Designing an antibody against LYR motif-containing protein 2

The target is LYR motif-containing protein 2 from land plants: MDLQGFLLRARVLKLYRQALRAARKAPHDSRAELKQVIRQEMETNRDCKDRQKIRFLISEGTERLKGLTEMLGMQGHC

The starting antibody Fv, with each chain numbered sequentially: VH: EVQLQQSGPELVKPGASVKISCKASGYTLAGSLINWVKQSHGKSLEWIGDIYPDTGKTSYNQKFKARATLTVDKSSSTAYMELRSLTSEDSAVYYCVKLWVSFDEEGIFAVWGTGTTVTVSS VL: DIVMTQSPASLAVSLGQRATISCRASKSLEDDGNVDLHWYQQKPGQPPKLLIYLVDYLQSGVPVRFSGSGSGTDFTLNIHPVEEEDVATYYCQHLNEYSITFGSGTKLEIK

In silico complex, binder last:
């Protein structure tokens, strides 16, 4: 894991922690299930070393997190 | 507890070389990025370069690239930095730094070595 | 090349009050909405110790009276309330895929 590899893993860590934080804002009934999905994604990709695939997964995860955050914010308006 | 024990102080003449060791006690260097940092006058911090022990791949600060060589002996869990063509401006404390991401502990971690004082006297 | 300048260079604060330490970069540190900026504490006679990583994440074992914030070119470390054990020099650090750069350092003393 060179400097670029370290930075990519740091991005994955940040995304993971942000996703868990967002899940805490979910309605009580779905909180546990959402956290389980997030942990399963992390475990499935834990040992991925292909940098191109890691960059793709980060980009996809960032978009999914953005969508989740917007959805949870709209729930607060009702 | 991860500890990085560095070799002792060096007193050298201008133009000479120094080779500093950094040994991880009780742990392997594998899976982490080993950085080397210079601290001048007890304050100014400069990155010299890094090495990934598993592959031996290195990156260097352009300022030091011509004079520094980073290596690792995996069997002894020891990292080395050689600095050549020393001048009085190289008088400083040099640190090795083990840097890694842990998903299990959900954090970024940095452990600094004990430091090695190099004095270049004219 | 990125230059990181900390201000003030030296700071004296009474016990229980707030210390605010600034780190300013010569150009934006943003990379796709992410900043690899960390804060270190170096007590006299010791190697530096990581306090905060990725702008605002507290390292394990670091008291919650330490906090980080910022974006773009301007970043801040706050200590509130300041305690006797906080006497140290503080450094910001930025990483990108080519280099690692440290700030100029801020020395904190108790007044």
């Amino acid at each position: 894991m060179d400097l670029q590899g370290f930075l990519l893993r740091a991005r994955v860590l940040k995304l993971y922690r942000q996703a868990l934080r967002a899940a805490r804002k979910a309605p009580h009934d779905s909180r546990a299930e959402l956290k389980q999905v997030i942990r399963q994604e992390m475990e499935t990709n834990r040992d991925c070393k292909d940098r191109q695939k890691i960059r793709f997964l980060i980009s996809e995860g960032t978009e999914r997190l953005k969508g989740l955050t917007e959805m949870l914010g709209m729930q607060g308006h009702c | 507890e991860v500890q990085l024990q560095q070799s002792g102080p060096e007193l050298v003449k201008p133009g000479a070389s120094v080779k500093i060791s950094c040994k991880a006690s009780g742990y392997t260097l594998a899976g982490s990025l080993i950085n080397w940092v210079k601290q001048s006058h007890g304050k100014s911090l400069e990155w010299i370069g890094d090495i990934y022990p598993d592959t031996g791949k290195t990156s260097y600060n352009q300022k030091f690239k011509a004079r520094a060589t980073l290596t690792v002996d995996k069997s002894s869990s020891t990292a080395y930095m050689e600095l050549r063509s020393l001048t009085s401006e190289d008088s400083a404390v040099y640190y090795c730094v083990k840097l890694w991401v842990s998903f299990d502990e959900e954090g970024i971690f940095a452990v600094w070595g004990t430091g090695t004082t190099v004095t270049v006297s004219s | 090349d990125i230059v990181m300048t900390q201000s003030p260079a030296s700071l004296a604060v009474s016990l229980g009050q707030r210390a605010t330490i600034s780190c300013r970069a010569s150009k934006s540190l943003e990379d796709d909405g992410n900043v690899d900026l960390h804060w270190y504490q170096q007590k006299p006679g010791q190697p530096p110790k990581l306090l905060i990583y990725l702008v605002d994440y507290l390292q394990s074992g670091v008291p919650v009276r330490f906090s980080g914030s910022g974006s773009g070119t301007d970043f801040t470390l706050n200590i509130h309330p300041v305690e006797e054990e906080d006497v140290a020099t503080y450094y910001c650090q930025h990483l990108n895929e080519y280099s690692i750069t440290f700030g100029s350092g801020t020395k904190l003393e108790i007044k």

All structures and binding effects here are computed by a model, and none is measured.

1. What happens when heavy Asp104 changes to Gln and light Leu95 to Gly? Predicted binding is weaker, so the starting design remains the current lead. Heavy Gln104 cannot keep the salt bridge to target Arg46, and light Gly95 has no side chain to cover target Phe6. Light Asn34 also loses its hydrogen bond to target Lys14. Any of these losses could contribute.

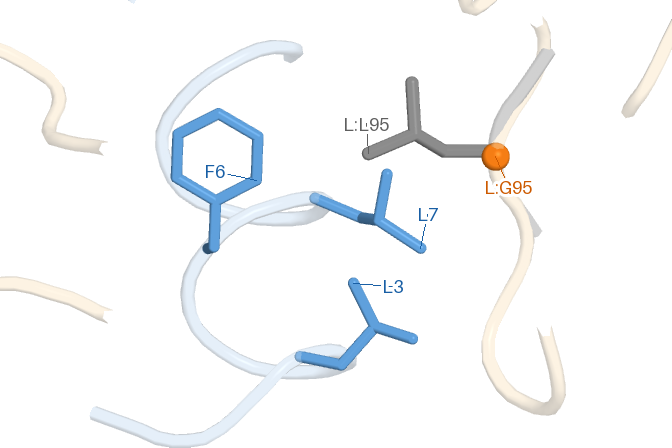
Light Leu95 to Gly near target Leu3, Phe6 and Leu7, with the old side chain gray, the new one orange and target residues blue. Here and below, any dashes link polar atoms that lie close in one sampled model; only those that persist from model to model count as bonds in the text.

2. How does a mutant with light Leu54 to Phe, Tyr57 to Phe and Ser99 to Asn compare? Predicted binding is about the same, and the current lead stays. Light Phe54 lies against target Ala10, Arg11 and Lys14, while light Phe57 trades target Arg17 for Gln18 and Arg21. Light Asn99 remains peripheral. Heavy Glu106 loses its backbone hydrogen bond to target Arg17, which may offset the added packing.

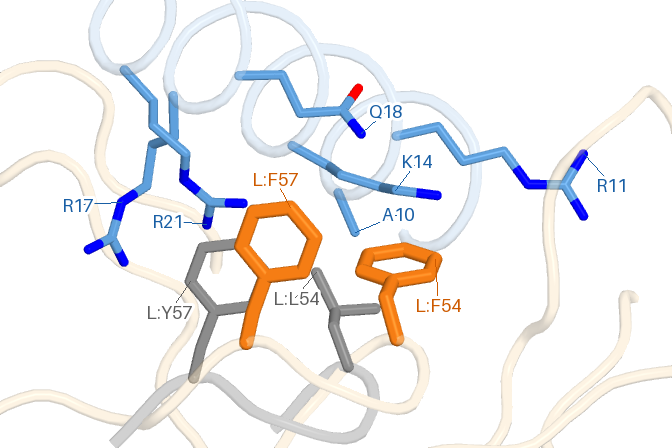
Light Tyr57 to Phe and Leu54 to Phe near target Ala10, Arg11, Lys14 and Arg17.

3. What about heavy Glu106 to Leu, with light Tyr57 to Ser and Glu97 to Gln? There is no clear predicted change, and nothing is kept. Heavy Leu106 retains the backbone hydrogen bond to target Arg17 but leaves Tyr16. The small light Ser57 gives up most contact with target Lys14 and Arg17, while light Gln97 adds a hydrogen bond to target Gln4.

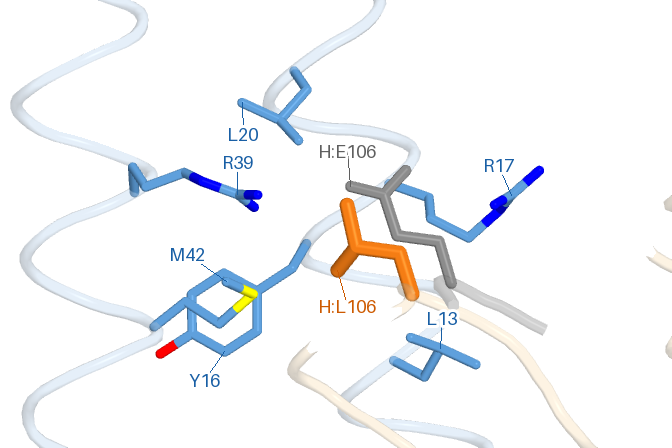
Heavy Glu106 to Leu near target Leu13, Tyr16, Arg17 and Leu20.

4. What if heavy Glu106 to Leu comes with heavy Asp104 to Gly? This is a predicted gain, and the mutant becomes the current lead. Heavy Leu106 now nestles among target Leu13, Arg17, Leu20 and Met42, a largely hydrophobic patch suited to leucine. Heavy Gly104 forfeits the salt bridge to target Arg46, but its flexibility may let the loop settle, since the leucine lacks this packing in mutant 3. Heavy Asp54 also pairs with target Lys49, and heavy Val101 gains a backbone hydrogen bond to target Arg9.

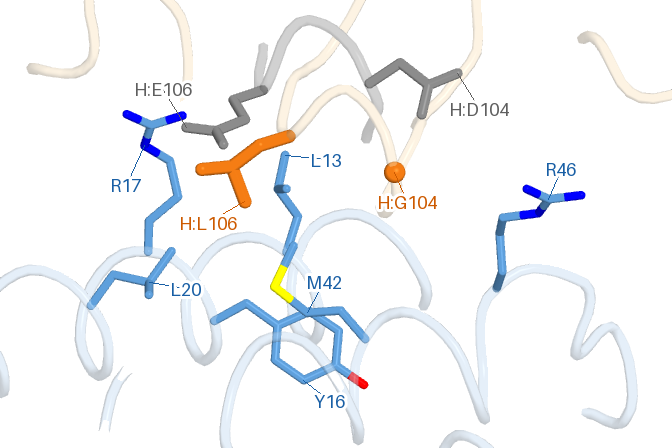
Heavy Glu106 to Leu and Asp104 to Gly near target Leu13, Leu20, Met42 and Arg46.

5. What follows from heavy Leu33 to Phe and light Tyr57 to Val? Predicted binding weakens, and both are set aside. Heavy Phe33 reaches target Phe6 as well as Asp2 and Leu3, but light Val57 only grazes target Arg17. Heavy Val101 loses its hydrogen bond to target Arg9 and its contact with Ala10, suggesting that the neighboring fit is disturbed.

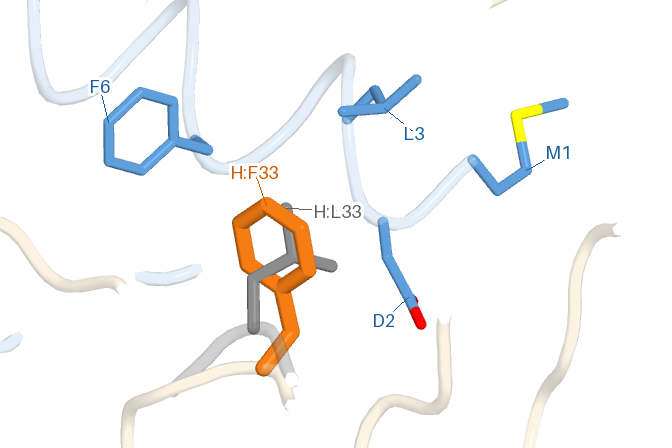
Heavy Leu33 to Phe near target Met1, Asp2, Leu3 and Phe6.

6. How do heavy Leu99 to Phe, heavy Ser102 to Asp and light Asp36 to Asn fare? Predicted binding is stronger, and all three enter the current lead. Heavy Asp102, replacing a serine with little contact, forms a salt bridge to target Arg46, and heavy Glu105 joins it. Heavy Phe99 meets target Phe6 with an aromatic ring, and light Asn36 keeps the contact with target Leu7 without placing a charge beside it. Each is plausibly helpful, but none is tested alone.

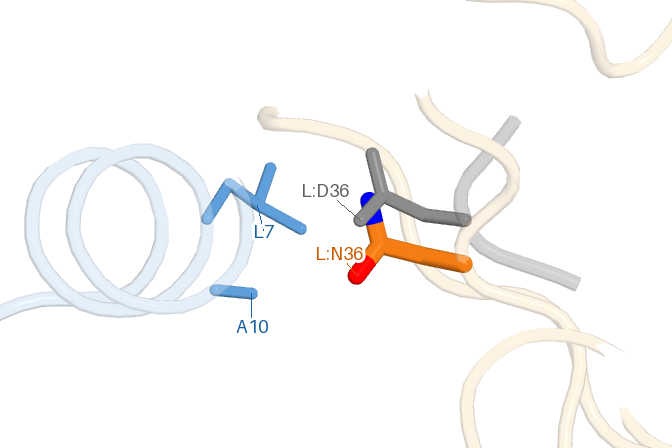
Light Asp36 to Asn near target Leu7 and Ala10.

7. What comes of heavy Gly31 to Ser, Leu33 to Phe and Tyr52 to Asp, plus light Tyr57 to Val? The result is a predicted gain and a new current lead carrying all four. Heavy Phe33 adds contact with target Phe6 and a backbone-to-backbone hydrogen bond with Met1. Heavy Asp52 keeps the hydrogen bond to the target Met1 backbone, and heavy Ser31 stays marginal. Light Val57 rests on target Arg17, although hydrogen bonds to that arginine disappear. Mutant 5 shares two of these mutations, so context matters: perhaps the smaller heavy Asp52 leaves room for the ring.

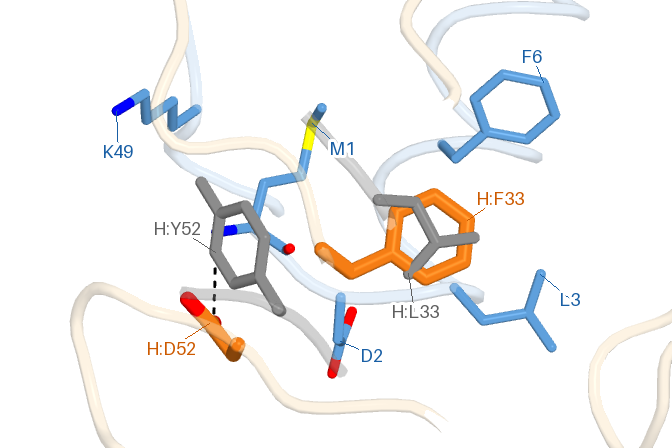
Heavy Leu33 to Phe and Tyr52 to Asp near target Met1, Asp2, Leu3 and Phe6.

8. What is the effect of heavy Asp102 to Phe, with light Leu54 to Met, Tyr98 to Phe and Ser99 to Ala? Predicted binding is much weaker, and the current lead holds. Heavy Phe102 touches target Arg46 but cannot form a salt bridge, a likely cost. Light Met54 reaches target Ala10, while light Phe98 and Ala99 make little or no contact. Heavy Leu106 also slips off target Leu20.

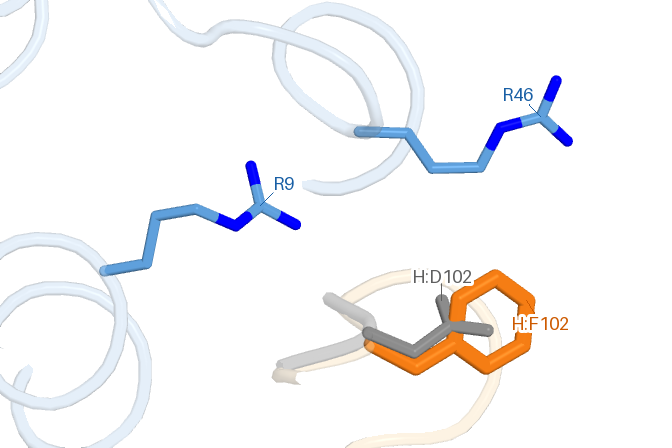
Heavy Asp102 to Phe near target Arg9 and Arg46.

9. Where do heavy Ser32 to Asp and light Leu95 to Lys take the design? They bring a large predicted loss and are discarded. The model cannot place this mutant reliably, so its contacts are unknown. Heavy Ser32 only brushes target Met1 in the current lead, whereas light Leu95 sits against target Leu3 and Phe6. Burying a lysine's charge there would probably be costly.

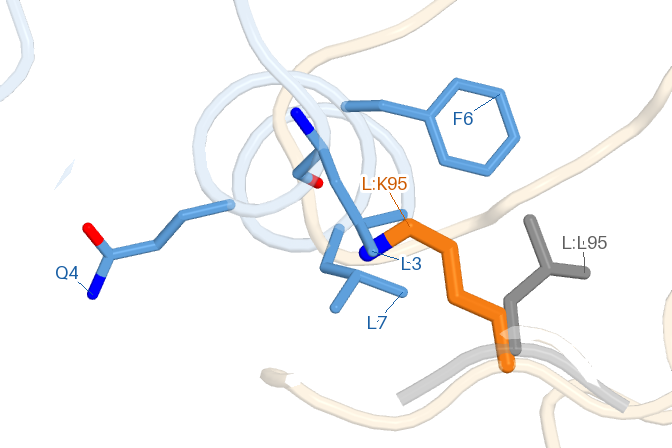
Light Leu95 to Lys, laid onto the earlier design's pose, near target Leu3, Phe6 and Leu7.

10. How does the design respond to heavy Asp102 to Glu, Phe103 to Leu and Gly107 to Arg? Predicted binding is weaker, so none is kept. Heavy Glu102 preserves the salt bridge to target Arg46, and heavy Arg107 makes little contact. Heavy Leu103 still meets target Arg9, Val12, Leu13 and Arg46 but misses Tyr16, Met42 and Asn45, suggesting that it underfills the space between the helices. The salt bridge from heavy Asp54 to target Lys49 also goes.

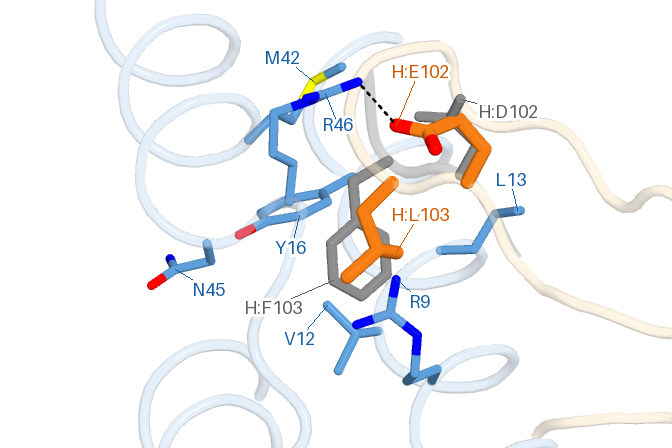
Heavy Phe103 to Leu and Asp102 to Glu near target Val12, Tyr16, Met42 and Arg46.

11. What happens with heavy Phe103 to Thr and light Val57 to Tyr? A predicted loss leaves the current lead in place. Heavy Thr103 touches target Tyr16 and hydrogen-bonds to the Met42 backbone, but abandons the rest of the ring's pocket. Light Tyr57 contacts target Arg17 as valine does, so the missing ring is the likelier cause.

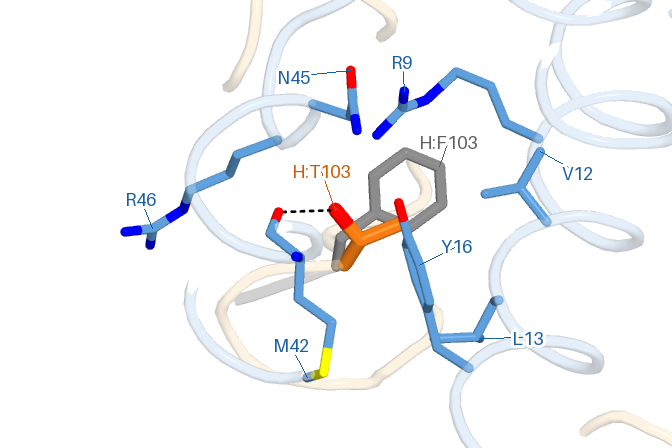
Heavy Phe103 to Thr near target Val12, Leu13, Tyr16 and Met42.

12. What do light Asp32 to Glu and Asn34 to Leu do? Predicted binding holds level, and neither is adopted. Light Glu32 exchanges the salt bridge to target Arg11 for a backbone hydrogen bond, while light Asp31 takes over the charge pairing. Light Leu34 adds target Ala10 to its contacts with Arg11 and Lys14. This loop appears able to satisfy the arginine in several ways.

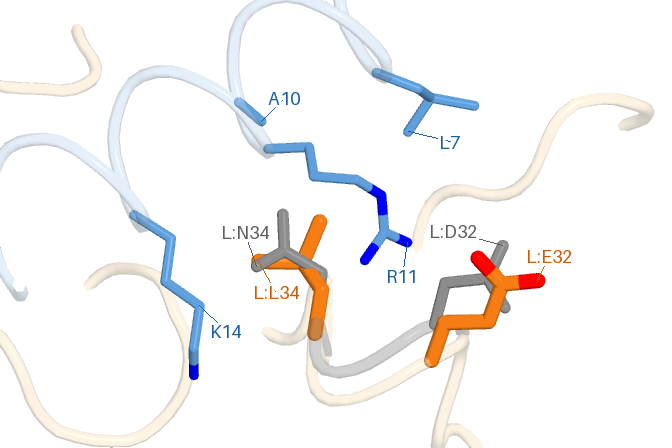
Light Asn34 to Leu and Asp32 to Glu near target Ala10, Arg11 and Lys14.

13. And heavy Phe33 to Val with light Val57 to Ile? The prediction is essentially unchanged, as is the current lead. Heavy Val33 lies against target Met1, Asp2 and Phe6, while heavy Ser32 supplies the backbone hydrogen bond to Met1 and heavy Phe99 picks up target Leu3. Light Ile57 keeps target Arg17. Neighbors seem to compensate for the smaller heavy-chain residue.

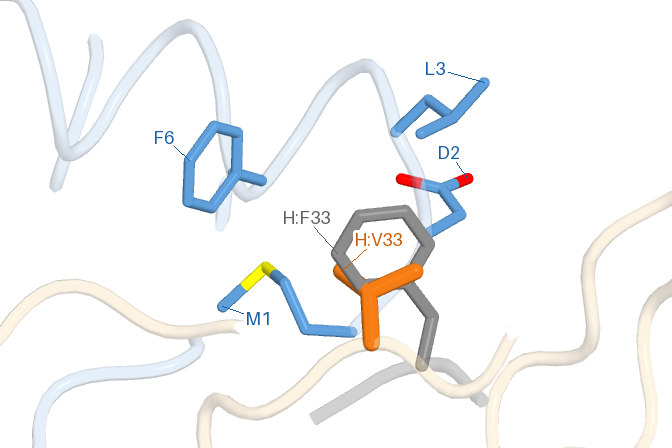
Heavy Phe33 to Val near target Met1, Asp2, Leu3 and Phe6.

14. What results from heavy Asp54 to Gly and Phe99 to Tyr? Predicted binding falls sharply, and both are dropped. Heavy Gly54 loses the salt bridge to target Lys49. Heavy Tyr99 still meets target Phe6, though its hydroxyl may be awkward in nonpolar surroundings. The contacts alone do not explain so large a loss.

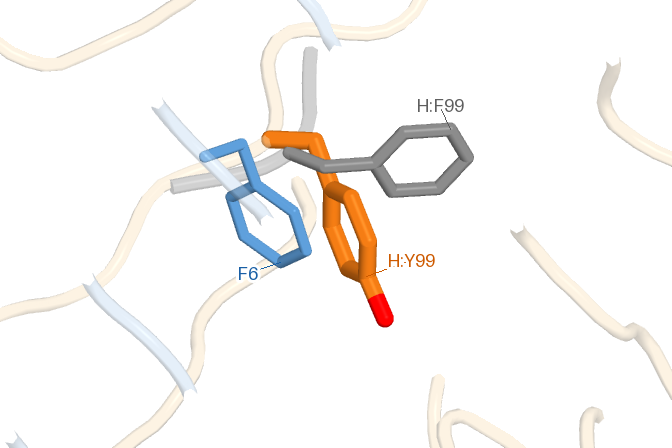
Heavy Phe99 to Tyr beside target Phe6.

15. How about heavy Ser31 to Thr, Val101 to Phe, Gly104 to Asp and Gly107 to Leu? Predicted binding is far weaker, so the current lead stands. Heavy Thr31 and Phe101 reach target Met1, but the latter loses its hydrogen bond to Arg9. Heavy Asp104 pairs with target Arg46 while approaching the like-charged Glu43, and heavy Leu107 stays peripheral. The salt bridges from heavy Asp54 and Asp102 vanish, suggesting that added bulk displaces the loops.

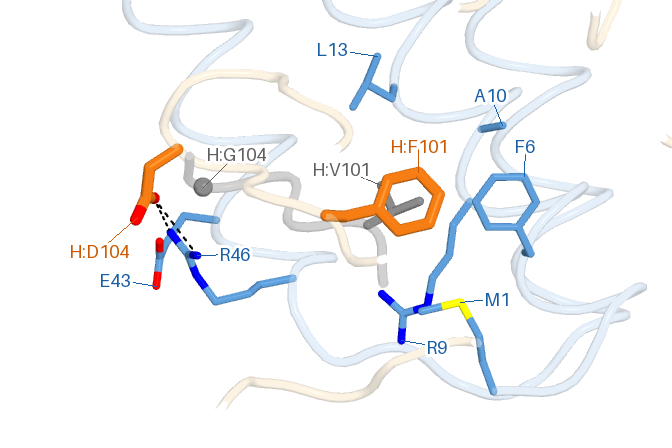
Heavy Val101 to Phe and Gly104 to Asp near target Phe6, Arg9, Glu43 and Arg46.

16. What if heavy Val101 goes to Trp, heavy Gly104 to Ser and light Asp31 to Asn? The predicted loss is large, and none carries forward. Heavy Trp101 reaches target Met1 but loses Phe6, Ala10 and the hydrogen bond to Arg9. Heavy Ser104 makes little contact and light Asn31 no steady one. The same salt bridges break as in mutant 15, consistent with too large a residue at heavy 101, although both mutants also replace heavy Gly104.

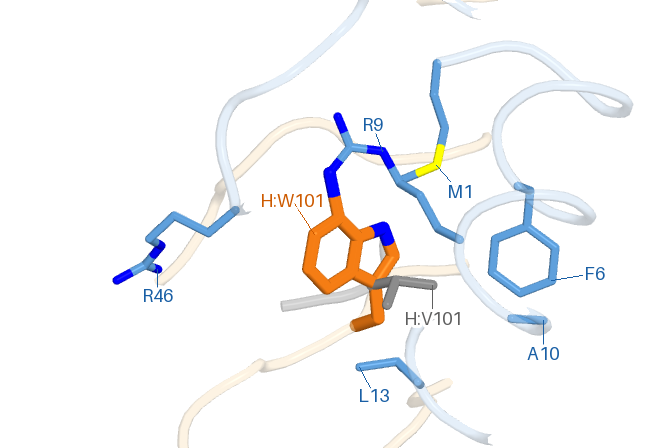
Heavy Val101 to Trp near target Met1, Phe6, Arg9, Ala10 and Leu13.

17. What do heavy Phe33 to Ile, heavy Phe103 to Asn and light Glu97 to Trp bring? Much weaker predicted binding keeps them out of the current lead. Heavy Ile33 retains its packing but loses the hydrogen bond to target Met1, and light Trp97 gains contact with target Gln4. The small, polar heavy Asn103 holds only target Tyr16, and vacating that pocket is probably the main cost.

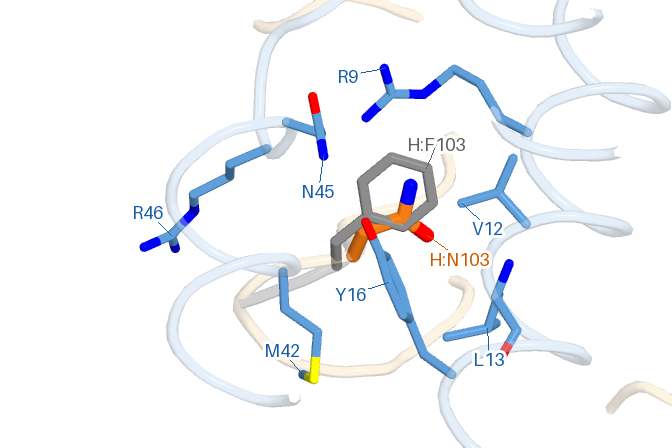
Heavy Phe103 to Asn near target Val12, Leu13, Tyr16 and Met42.

18. How does a mutant with heavy Phe99 to Thr and Phe103 to Leu fare? It shows a large predicted loss and is not kept. No dependable bound structure emerges. Removing both rings presumably loosens the hold on target Phe6 and on the pocket between the helices together.

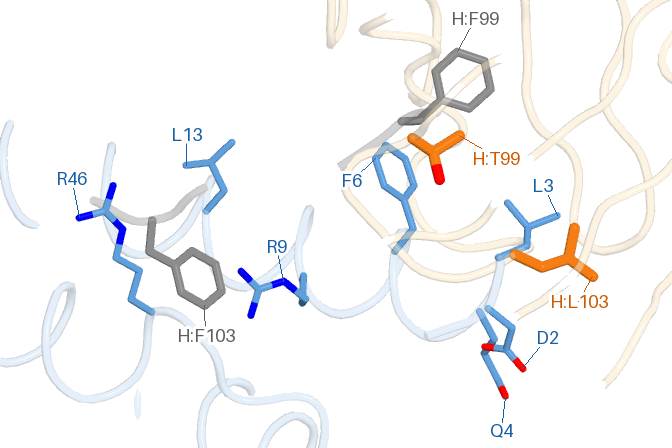
Heavy Phe103 to Leu and Phe99 to Thr, laid onto the earlier design's pose, near target Phe6, Arg9 and Leu13.

The best design is mutant 7, which includes the mutations of mutants 4 and 6. Its interface is modelled with confidence, and its predicted binding is far stronger than at the start: VH: EVQLQQSGPELVKPGASVKISCKASGYTLASSFINWVKQSHGKSLEWIGDIDPDTGKTSYNQKFKARATLTVDKSSSTAYMELRSLTSEDSAVYYCVKFWVDFGELGIFAVWGTGTTVTVSS VL: DIVMTQSPASLAVSLGQRATISCRASKSLEDDGNVNLHWYQQKPGQPPKLLIYLVDVLQSGVPVRFSGSGSGTDFTLNIHPVEEEDVATYYCQHLNEYSITFGSGTKLEIK

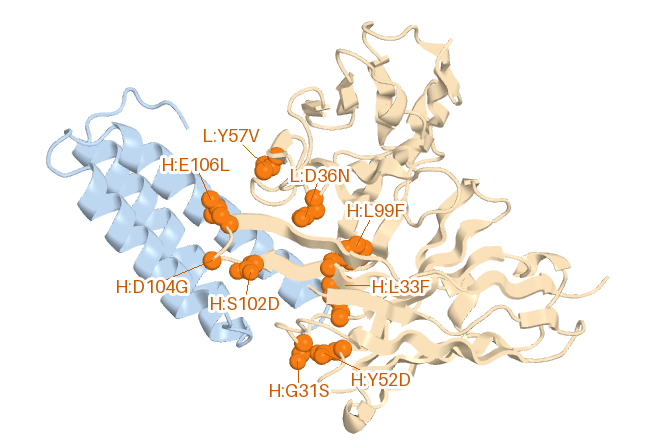
The final complex, with the target pale blue, the binder pale orange and side chains that differ from the start as orange spheres.

What does this target want from a binder? The predictions favor a hydrophobic center. Heavy Phe103 spans the pocket around target Val12, Leu13, Tyr16 and Met42, and every mutant replacing it has weaker predicted binding. Heavy Leu106 extends the coverage to target Leu20, apparently helped by heavy Gly104. Heavy Phe99, the compact heavy Val101 and light Leu95 surround target Phe6, joined by heavy 33, where Phe or Val can serve.

Around that center, the predictions favor acidic residues facing the target's positive charges: heavy Asp102 and Glu105 at Arg46, heavy Asp54 at Lys49, and light Asp31 or Asp32 at Arg11. Heavy Asp52 and the nearby backbone hold target Met1, while light 34 and 57 appear more permissive.

The predictions argue against smaller side chains at heavy 103, aromatic bulk at heavy 101, Tyr or Thr at heavy 99, Gly or Lys at light 95, and removing the acids at heavy 54 and 102. Because every mutant combines mutations, these preferences for single positions remain inferences.